Interviewer: What is the target, and where is its site?

Designer: It is the chaperone NapD from Alphaproteobacteria, and the site covers one face and an edge of its beta sheet. The structures are predicted, and every binding outcome is computed from them rather than measured.

Interviewer: The target sequence is MAENALWHVSSAVIVTRPEHTQAIVPRIEDIEGVEIHGHDHGKIVVVIEGPTTGALGSALTSISLLDGVLAANMVFEQVTEEKHAEEPIPDTA

The starting minibinder is SDEFELIPDRYEPKAAEVLDNKEALAEVLREMVEDMAEELGEEAVSGTFDAELLVDAFSLFSPDASPEEKVRFAIDFLVATFEKLKRRLQ

The two are predicted to dock like this:
């Protein structure tokens, strides 16, 4: 049986103590599936992608635990089927 | 498709008209997100969007930026998310 795999992408806003932002950025850049879209004045905006909602949640939790992170808020999540997923093959009659 | 790439340009002027009204701006961004999801395939793309949270975050982001720059940045952020989805669909 072939199943379509799902792919999860989310957008989040990370609130940091401003004096900590410079140190936080490289720590976020090292998290798998996370891309920093921009940062300014203590805010970091990120796009996170992964195979499950749990992977996105784990990435956000890792960010929220960094010293100087005050909040990590998911603002946008979308889910889609991967192009590479196998599709069901119809039975012939 | 080329239609997907045109959607943000259609919504940028609408967002610019309502920059001082957070509720209206959130509504414009919701409409844009709905159009982008529909263009990628309503049956293949689903999700949630807290437009008010995004608008609140960007009202405080880059305080030296012009209103037009803030709108473009917010739109580009949402587009970056959808481009990752589009890549997986292709």
């Amino acid at each position: 049986m072939a199943e379509n795999a799902l792919w999860h992408v989310s957008s989040a806003v990370i609130v940091t103590r401003p004096e900590h932002t410079q140190a936080i950025v490289p720590r976020i850049e090292d998290i798998e599936g996370v891309e920093i879209h921009g940062h300014d004045h203590g805010k970091i905006v990120v796009v996170i992608e992964g195979p499950t909602t749990g992977a996105l949640g784990s990435a956000l939790t890792s960010i929220s635990l960094l010293d100087g992170v005050l909040a990590a808020n998911m603002v946008f999540e979308q889910v889609t089927e991967e192009k590479h997923a196998e599709e069901p093959i119809p039975d012939t009659a | 498709s080329d239609e997907f790439e045109l959607i943000p340009d259609r919504y940028e002027p609408k967002a610019a008209e309502v920059l001082d009204n957070k509720e209206a701006l959130a509504e414009v961004l919701r409409e844009m997100v709905e159009d982008m999801a529909e263009e990628l395939g309503e049956e293949a793309v689903s999700g949630t969007f807290d437009a008010e949270l995004l608008v609140d975050a960007f009202s405080l982001f880059s305080p030296d930026a012009s209103p037009e720059e803030k709108v473009r940045f917010a739109i580009d952020f949402l587009v970056a998310t959808f481009e990752k989805l589009k890549r997986r669909l292709q």

Each substitution is made in the incumbent, the best binder so far. Binder Thr81 lies against target Val9 and Phe76 and hydrogen-bonds to target Ser11. Is predicted binding stronger or weaker with Thr81Ile?

Designer: Weaker. Isoleucine keeps both nonpolar neighbours and adds target Val47, but probably misses the hydroxyl that bonds to Ser11.

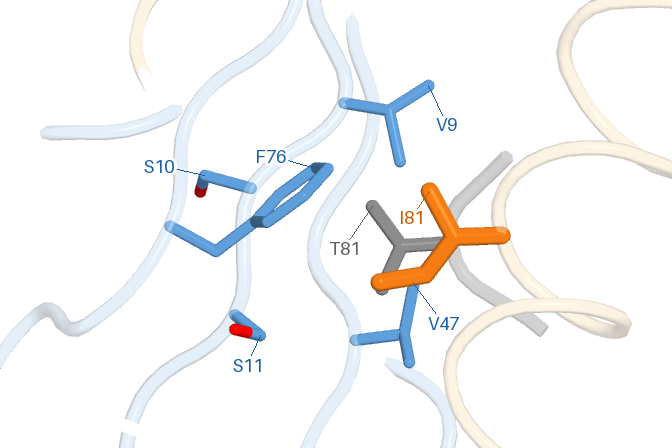
Thr81Ile near target Val9, Ser11, Val47 and Phe76, with the old side chain gray, the new one orange and target residues blue. The close-ups each come from a single predicted structure, whose polar contacts are dashed; the text goes by what most predictions agree on, which may be fewer bonds.

Interviewer: Does Thr81Phe, replacing that same threonine, favour binding or disfavour it?

Designer: Disfavours it, by prediction. The ring also reaches target Ser10, Val47 and Gln78, but broader packing apparently cannot repay the lost hydrogen bond.

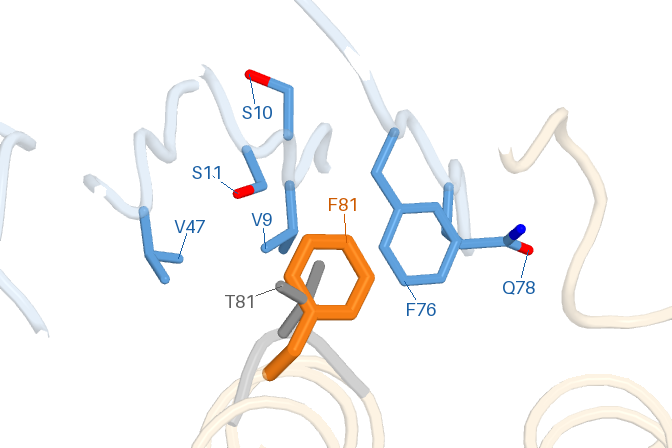
Thr81Phe among target Val9, Ser10, Ser11, Val47, Phe76 and Gln78.

Interviewer: Asp76, in the binder's fourth helix, only grazes target His37. How would you characterise the impact of Asp76Asn on the bound state?

Designer: The modelled complex is greatly destabilised. No reliable pose emerges, so contacts cannot explain the cost of this small change.

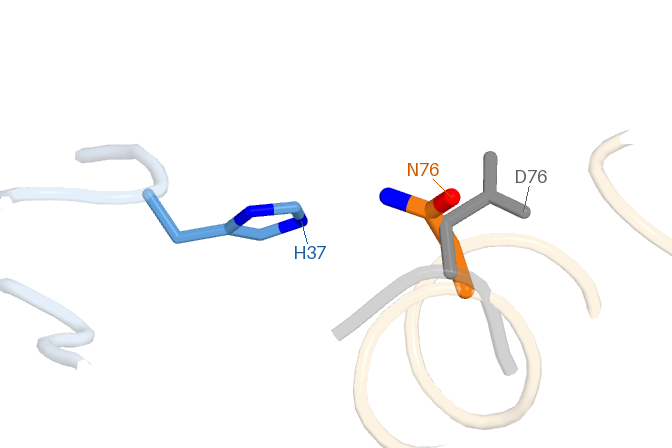
Asp76Asn beside target His37, with the variant laid onto the incumbent's pose.

Interviewer: Leu60, in the binder's third helix, brushes target Lys43. What is the expected outcome of Leu60Met relative to the incumbent?

Designer: Likely impaired. Methionine makes the same glancing contact, leaving the decline unexplained.

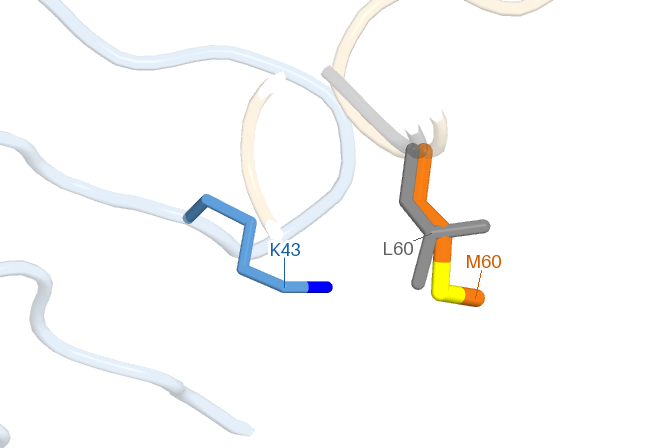
Leu60Met beside target Lys43.

Interviewer: Nearby, binder Phe58 rests on target Val45. Pick the word for the Phe58Asn variant's predicted binding: stronger or weaker?

Designer: Much weaker. Asparagine finds no lasting target contact, and binder Phe73 loses target His37. A small polar group probably leaves a gap in the aromatic cluster.

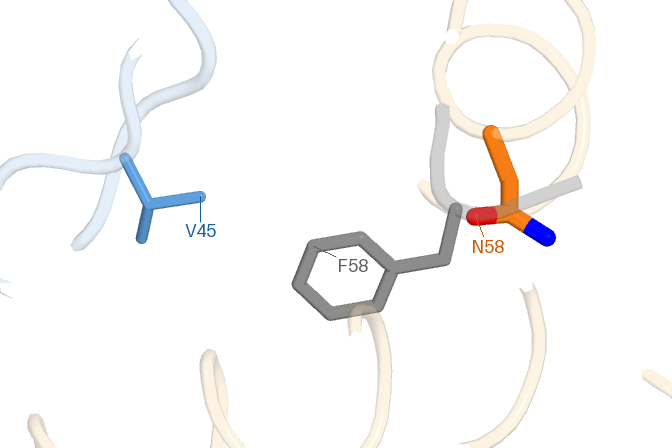
Phe58Asn beside target Val45.

Interviewer: Phe73, in the binder's fourth helix, covers target His37 and Val45. Does Phe73His favour binding or disfavour it?

Designer: It strongly disfavours predicted binding. Histidine holds neither partner, suggesting that a smaller, more polar ring suits this patch poorly.

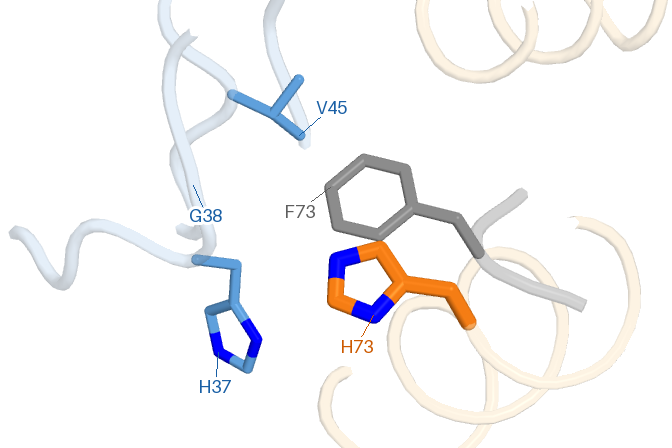
Phe73His near target His37, Gly38 and Val45.

Interviewer: Along that helix, binder Leu78 meets target Phe76. How does Leu78Tyr affect the bound state?

Designer: It is predicted to be severely destabilised, with no dependable pose. Tyrosine may be too bulky or polar here, but that is conjecture.

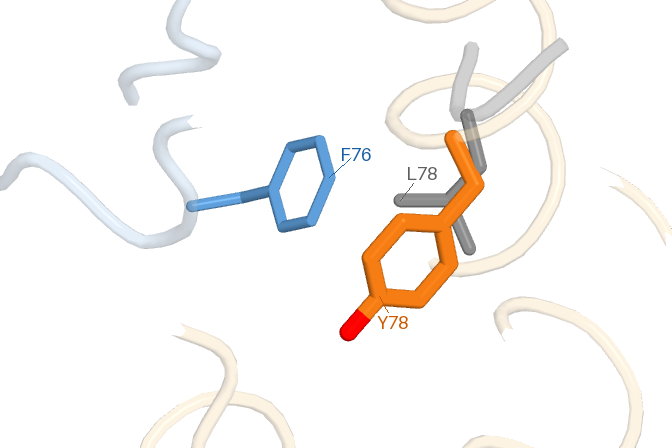
Leu78Tyr beside target Phe76.

Interviewer: Ser62, in a binder loop, hydrogen-bonds to target Asp40. Report the expected outcome of Ser62Pro.

Designer: Likely much impaired relative to the incumbent. Proline touches target His41, which binder Pro63 releases. Losing the hydrogen bond and stiffening the loop could both contribute.

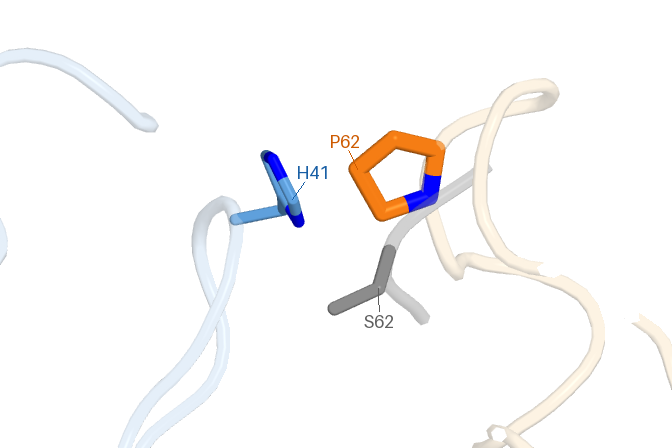
Ser62Pro beside target His41, with the old binder laid onto the new pose.

Interviewer: Gly47, in the binder's strand, scarcely reaches target Glu77 and Gln78. Is binding stronger or weaker with Gly47Ser?

Designer: Stronger, as modelled, and this variant becomes the incumbent. Serine hydrogen-bonds to target Gln78 and generally suits strands better than glycine. Together, these may outweigh a little packing lost elsewhere.

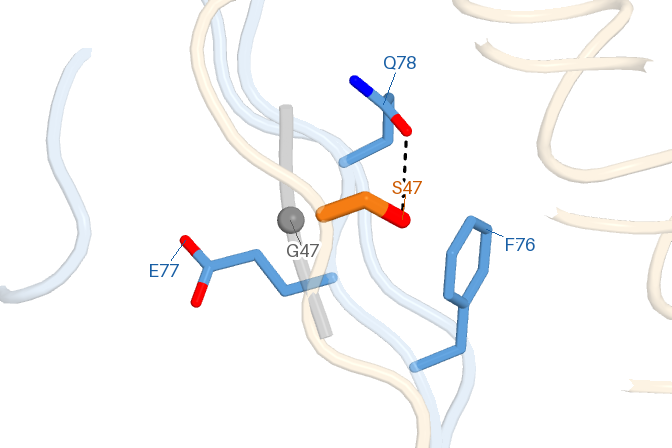
Gly47Ser alongside target Phe76, Glu77 and Gln78.

Interviewer: Leu89, near the binder's end, now contacts target Thr80 and Glu82. Does Leu89Ile favour binding or disfavour it?

Designer: Neither, the prediction suggests, so leucine stays. Isoleucine retains only Thr80, while binder Lys84 and Arg88 gain packing that perhaps compensates.

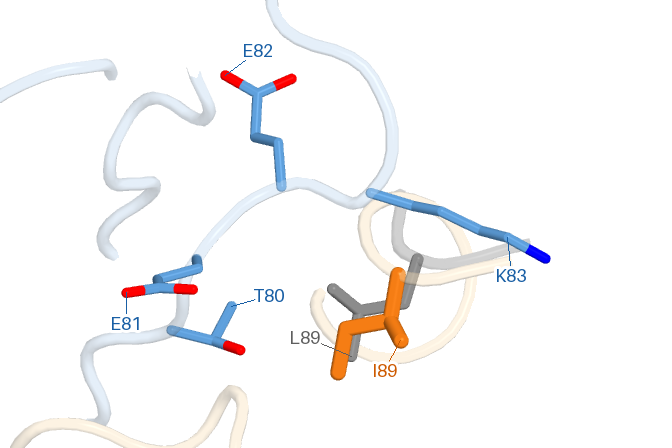
Leu89Ile near target Thr80, Glu81, Glu82 and Lys83.

Interviewer: The binder's own Val45 pairs backbones with target Val79 and nestles against it and Thr80. What does Val45Phe do to the bound state?

Designer: The computed complex is greatly destabilised. Phenylalanine touches target Leu6, Thr80 and Glu81, but its backbone bond is gone. The large ring probably disturbs the strand pairing.

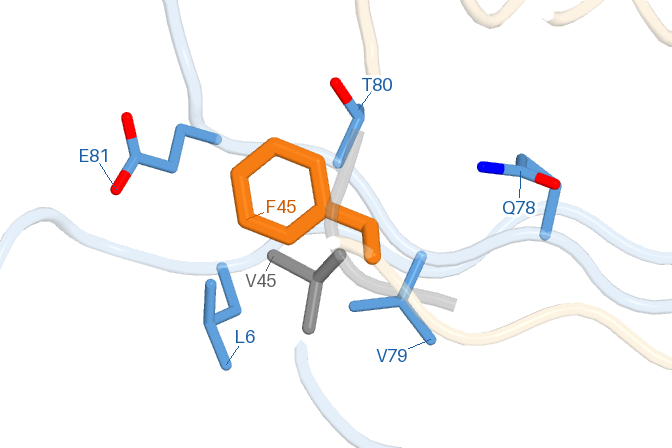
Val45Phe among target Leu6, Gln78, Val79, Thr80 and Glu81.

Interviewer: Binder loop residue Glu43 makes backbone hydrogen bonds with target Thr80 and Glu81, and a salt bridge with target Lys83. What is expected of Glu43His?

Designer: Likely improved binding, so it joins Gly47Ser in the incumbent. Histidine keeps only the backbone bond to Glu81, so the contacts do not explain the gain. Removing a negative charge near the target's acidic tail might help.

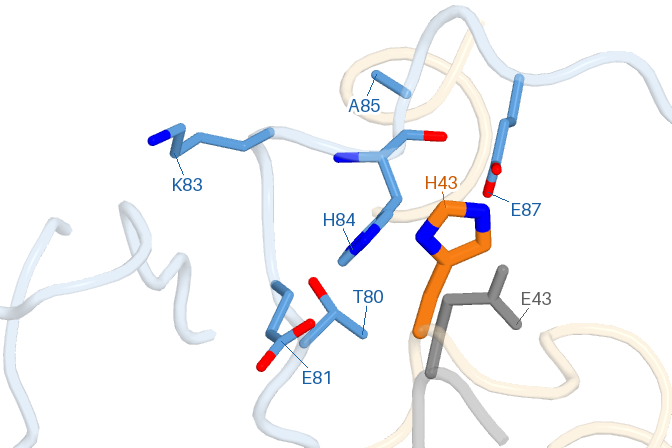
Glu43His near target Thr80, Glu81, Lys83, His84 and Glu87.

Interviewer: Binder Thr81 now touches target Val9, Ser10, Val47 and Phe76, still bonding to Ser11. In this background, is Thr81Ile stronger or weaker?

Designer: Far weaker in prediction. Isoleucine keeps the nonpolar partners but loses Ser10 and the Ser11 bond, and binder Asp50 loses its backbone bond to target Val75. Again, the hydroxyl seems important.

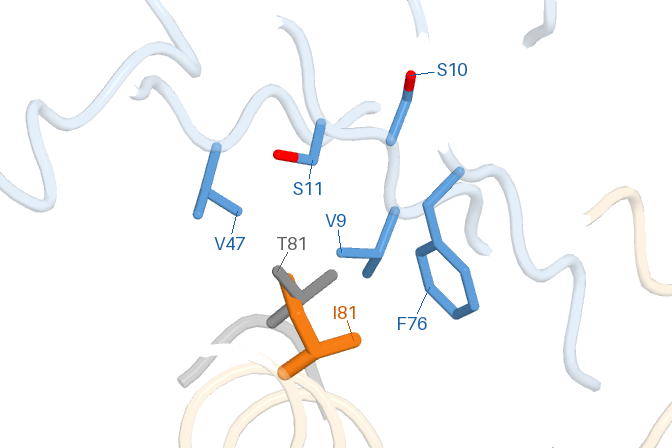
Thr81Ile among target Val9, Ser10, Ser11, Val47 and Phe76.

Interviewer: Binder Ser46 makes backbone hydrogen bonds with target Gln78 and Val79. Does Ser46Gly favour binding or disfavour it?

Designer: Disfavours it, as computed. Those bonds survive, but binder Ser47 loses its hydrogen bond to Gln78. Glycine's flexibility may loosen the strand.

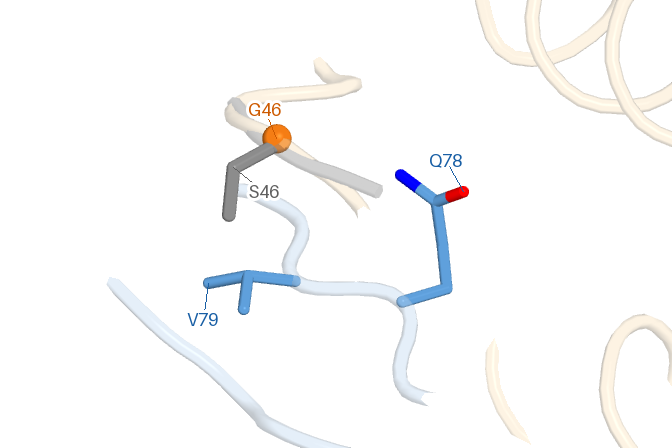
Ser46Gly alongside target Gln78 and Val79.

Interviewer: Binder Phe77 spans Ser11, His37, Val45, Val46 and Val47 on the target's sheet. How would you characterise the impact of Phe77Ile?

Designer: The predicted bound state is destabilised. Isoleucine reaches only target Val45, and binder Phe58 and Phe73 also lose contacts. Covering this surface seems to take a broad ring.

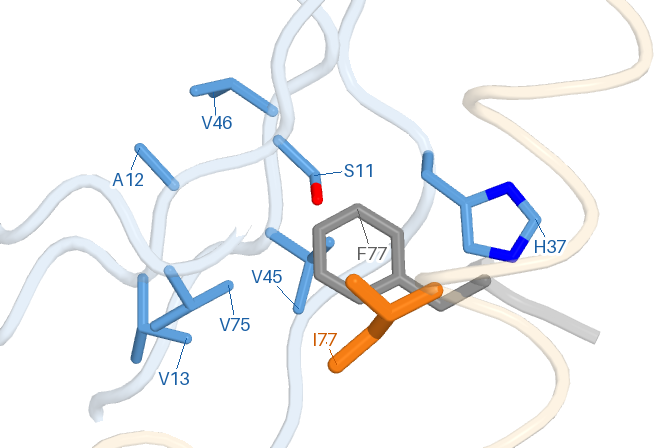
Phe77Ile near target Ser11, Val13, His37, Val45, Val46 and Val75.

Interviewer: Binder Arg88 leans on target Trp7 and forms a salt bridge with target Glu82. Report the expected outcome of Arg88Met.

Designer: Likely severely impaired. Methionine still meets Trp7 but cannot form the bridge, which suggests that the charge matters.

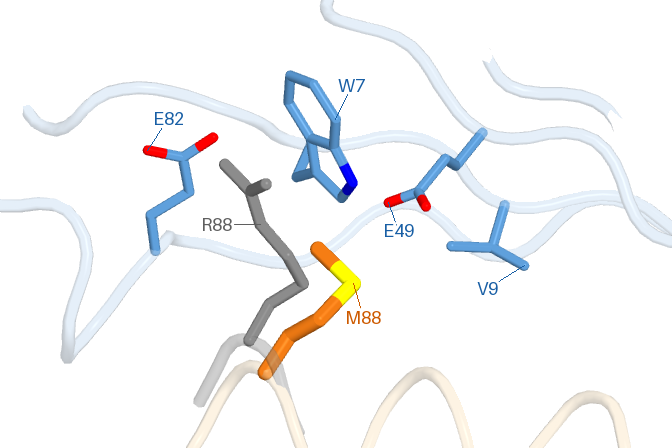
Arg88Met near target Trp7, Val9, Glu49 and Glu82.

Interviewer: Phe61, in the binder's third helix, lies against target Lys43. Is predicted binding stronger or weaker with Phe61Asn?

Designer: Much weaker. Asparagine merely skims target Asp40, His41 and Lys43. It probably cannot replace a ring resting along lysine's hydrocarbon stem.

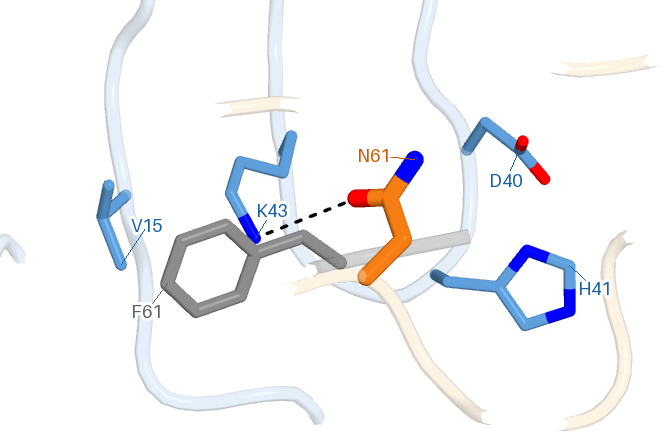
Phe61Asn near target Val15, Asp40, His41 and Lys43.

Interviewer: Binder loop residue Glu42 has only marginal contact with target Glu81. Does Glu42Gln favour binding or disfavour it?

Designer: It disfavours modelled binding. Glutamine's contact is just as marginal, so the interface offers no clear reason.

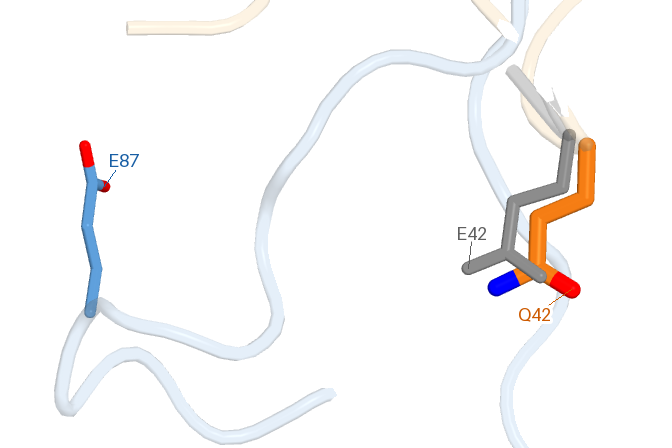
Glu42Gln with target Glu87.

Interviewer: Which design is best overall?

Designer: Gly47Ser+Glu43His, which is predicted to bind far better than the start, with a confidently modelled interface. Its sequence is SDEFELIPDRYEPKAAEVLDNKEALAEVLREMVEDMAEELGEHAVSSTFDAELLVDAFSLFSPDASPEEKVRFAIDFLVATFEKLKRRLQ

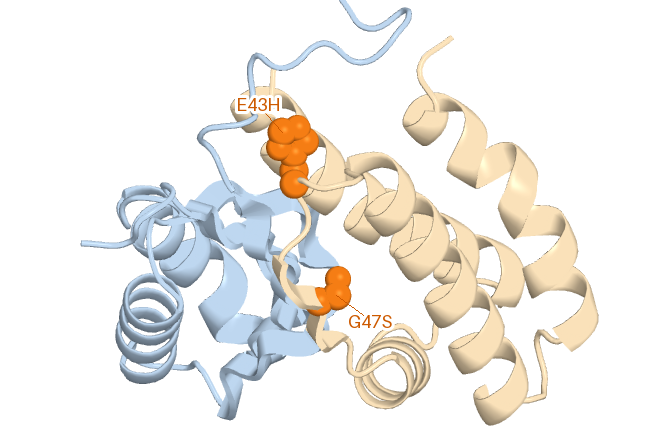
The final complex, with the target pale blue, the binder pale orange and the side chains of binder His43 and Ser47 as orange spheres.

Interviewer: What does this target want from a binder?

Designer: The predictions favour backbone pairing between binder residues 43 to 50 and the target's edge strand, Val75 to Glu81. In that binder segment they prefer histidine at 43, compact valine at 45, and serine over glycine at 46 and 47.

Across the sheet face, they favour binder phenylalanines at 58, 73 and 77 around target Val45, another at 61 against target Lys43, and leucine at 78 against target Phe76. Specific polar partners appear to matter too: binder Thr81 for target Ser11, and binder Arg88 for target Glu82.

They discourage shrinking those rings or making them polar, putting aromatic bulk at binder 45 or 78, trading Thr81's hydroxyl for more packing, and placing proline at 62. They also favour keeping binder Glu42, Leu60 and Asp76, a reminder that a residue with little target contact is not necessarily free to change.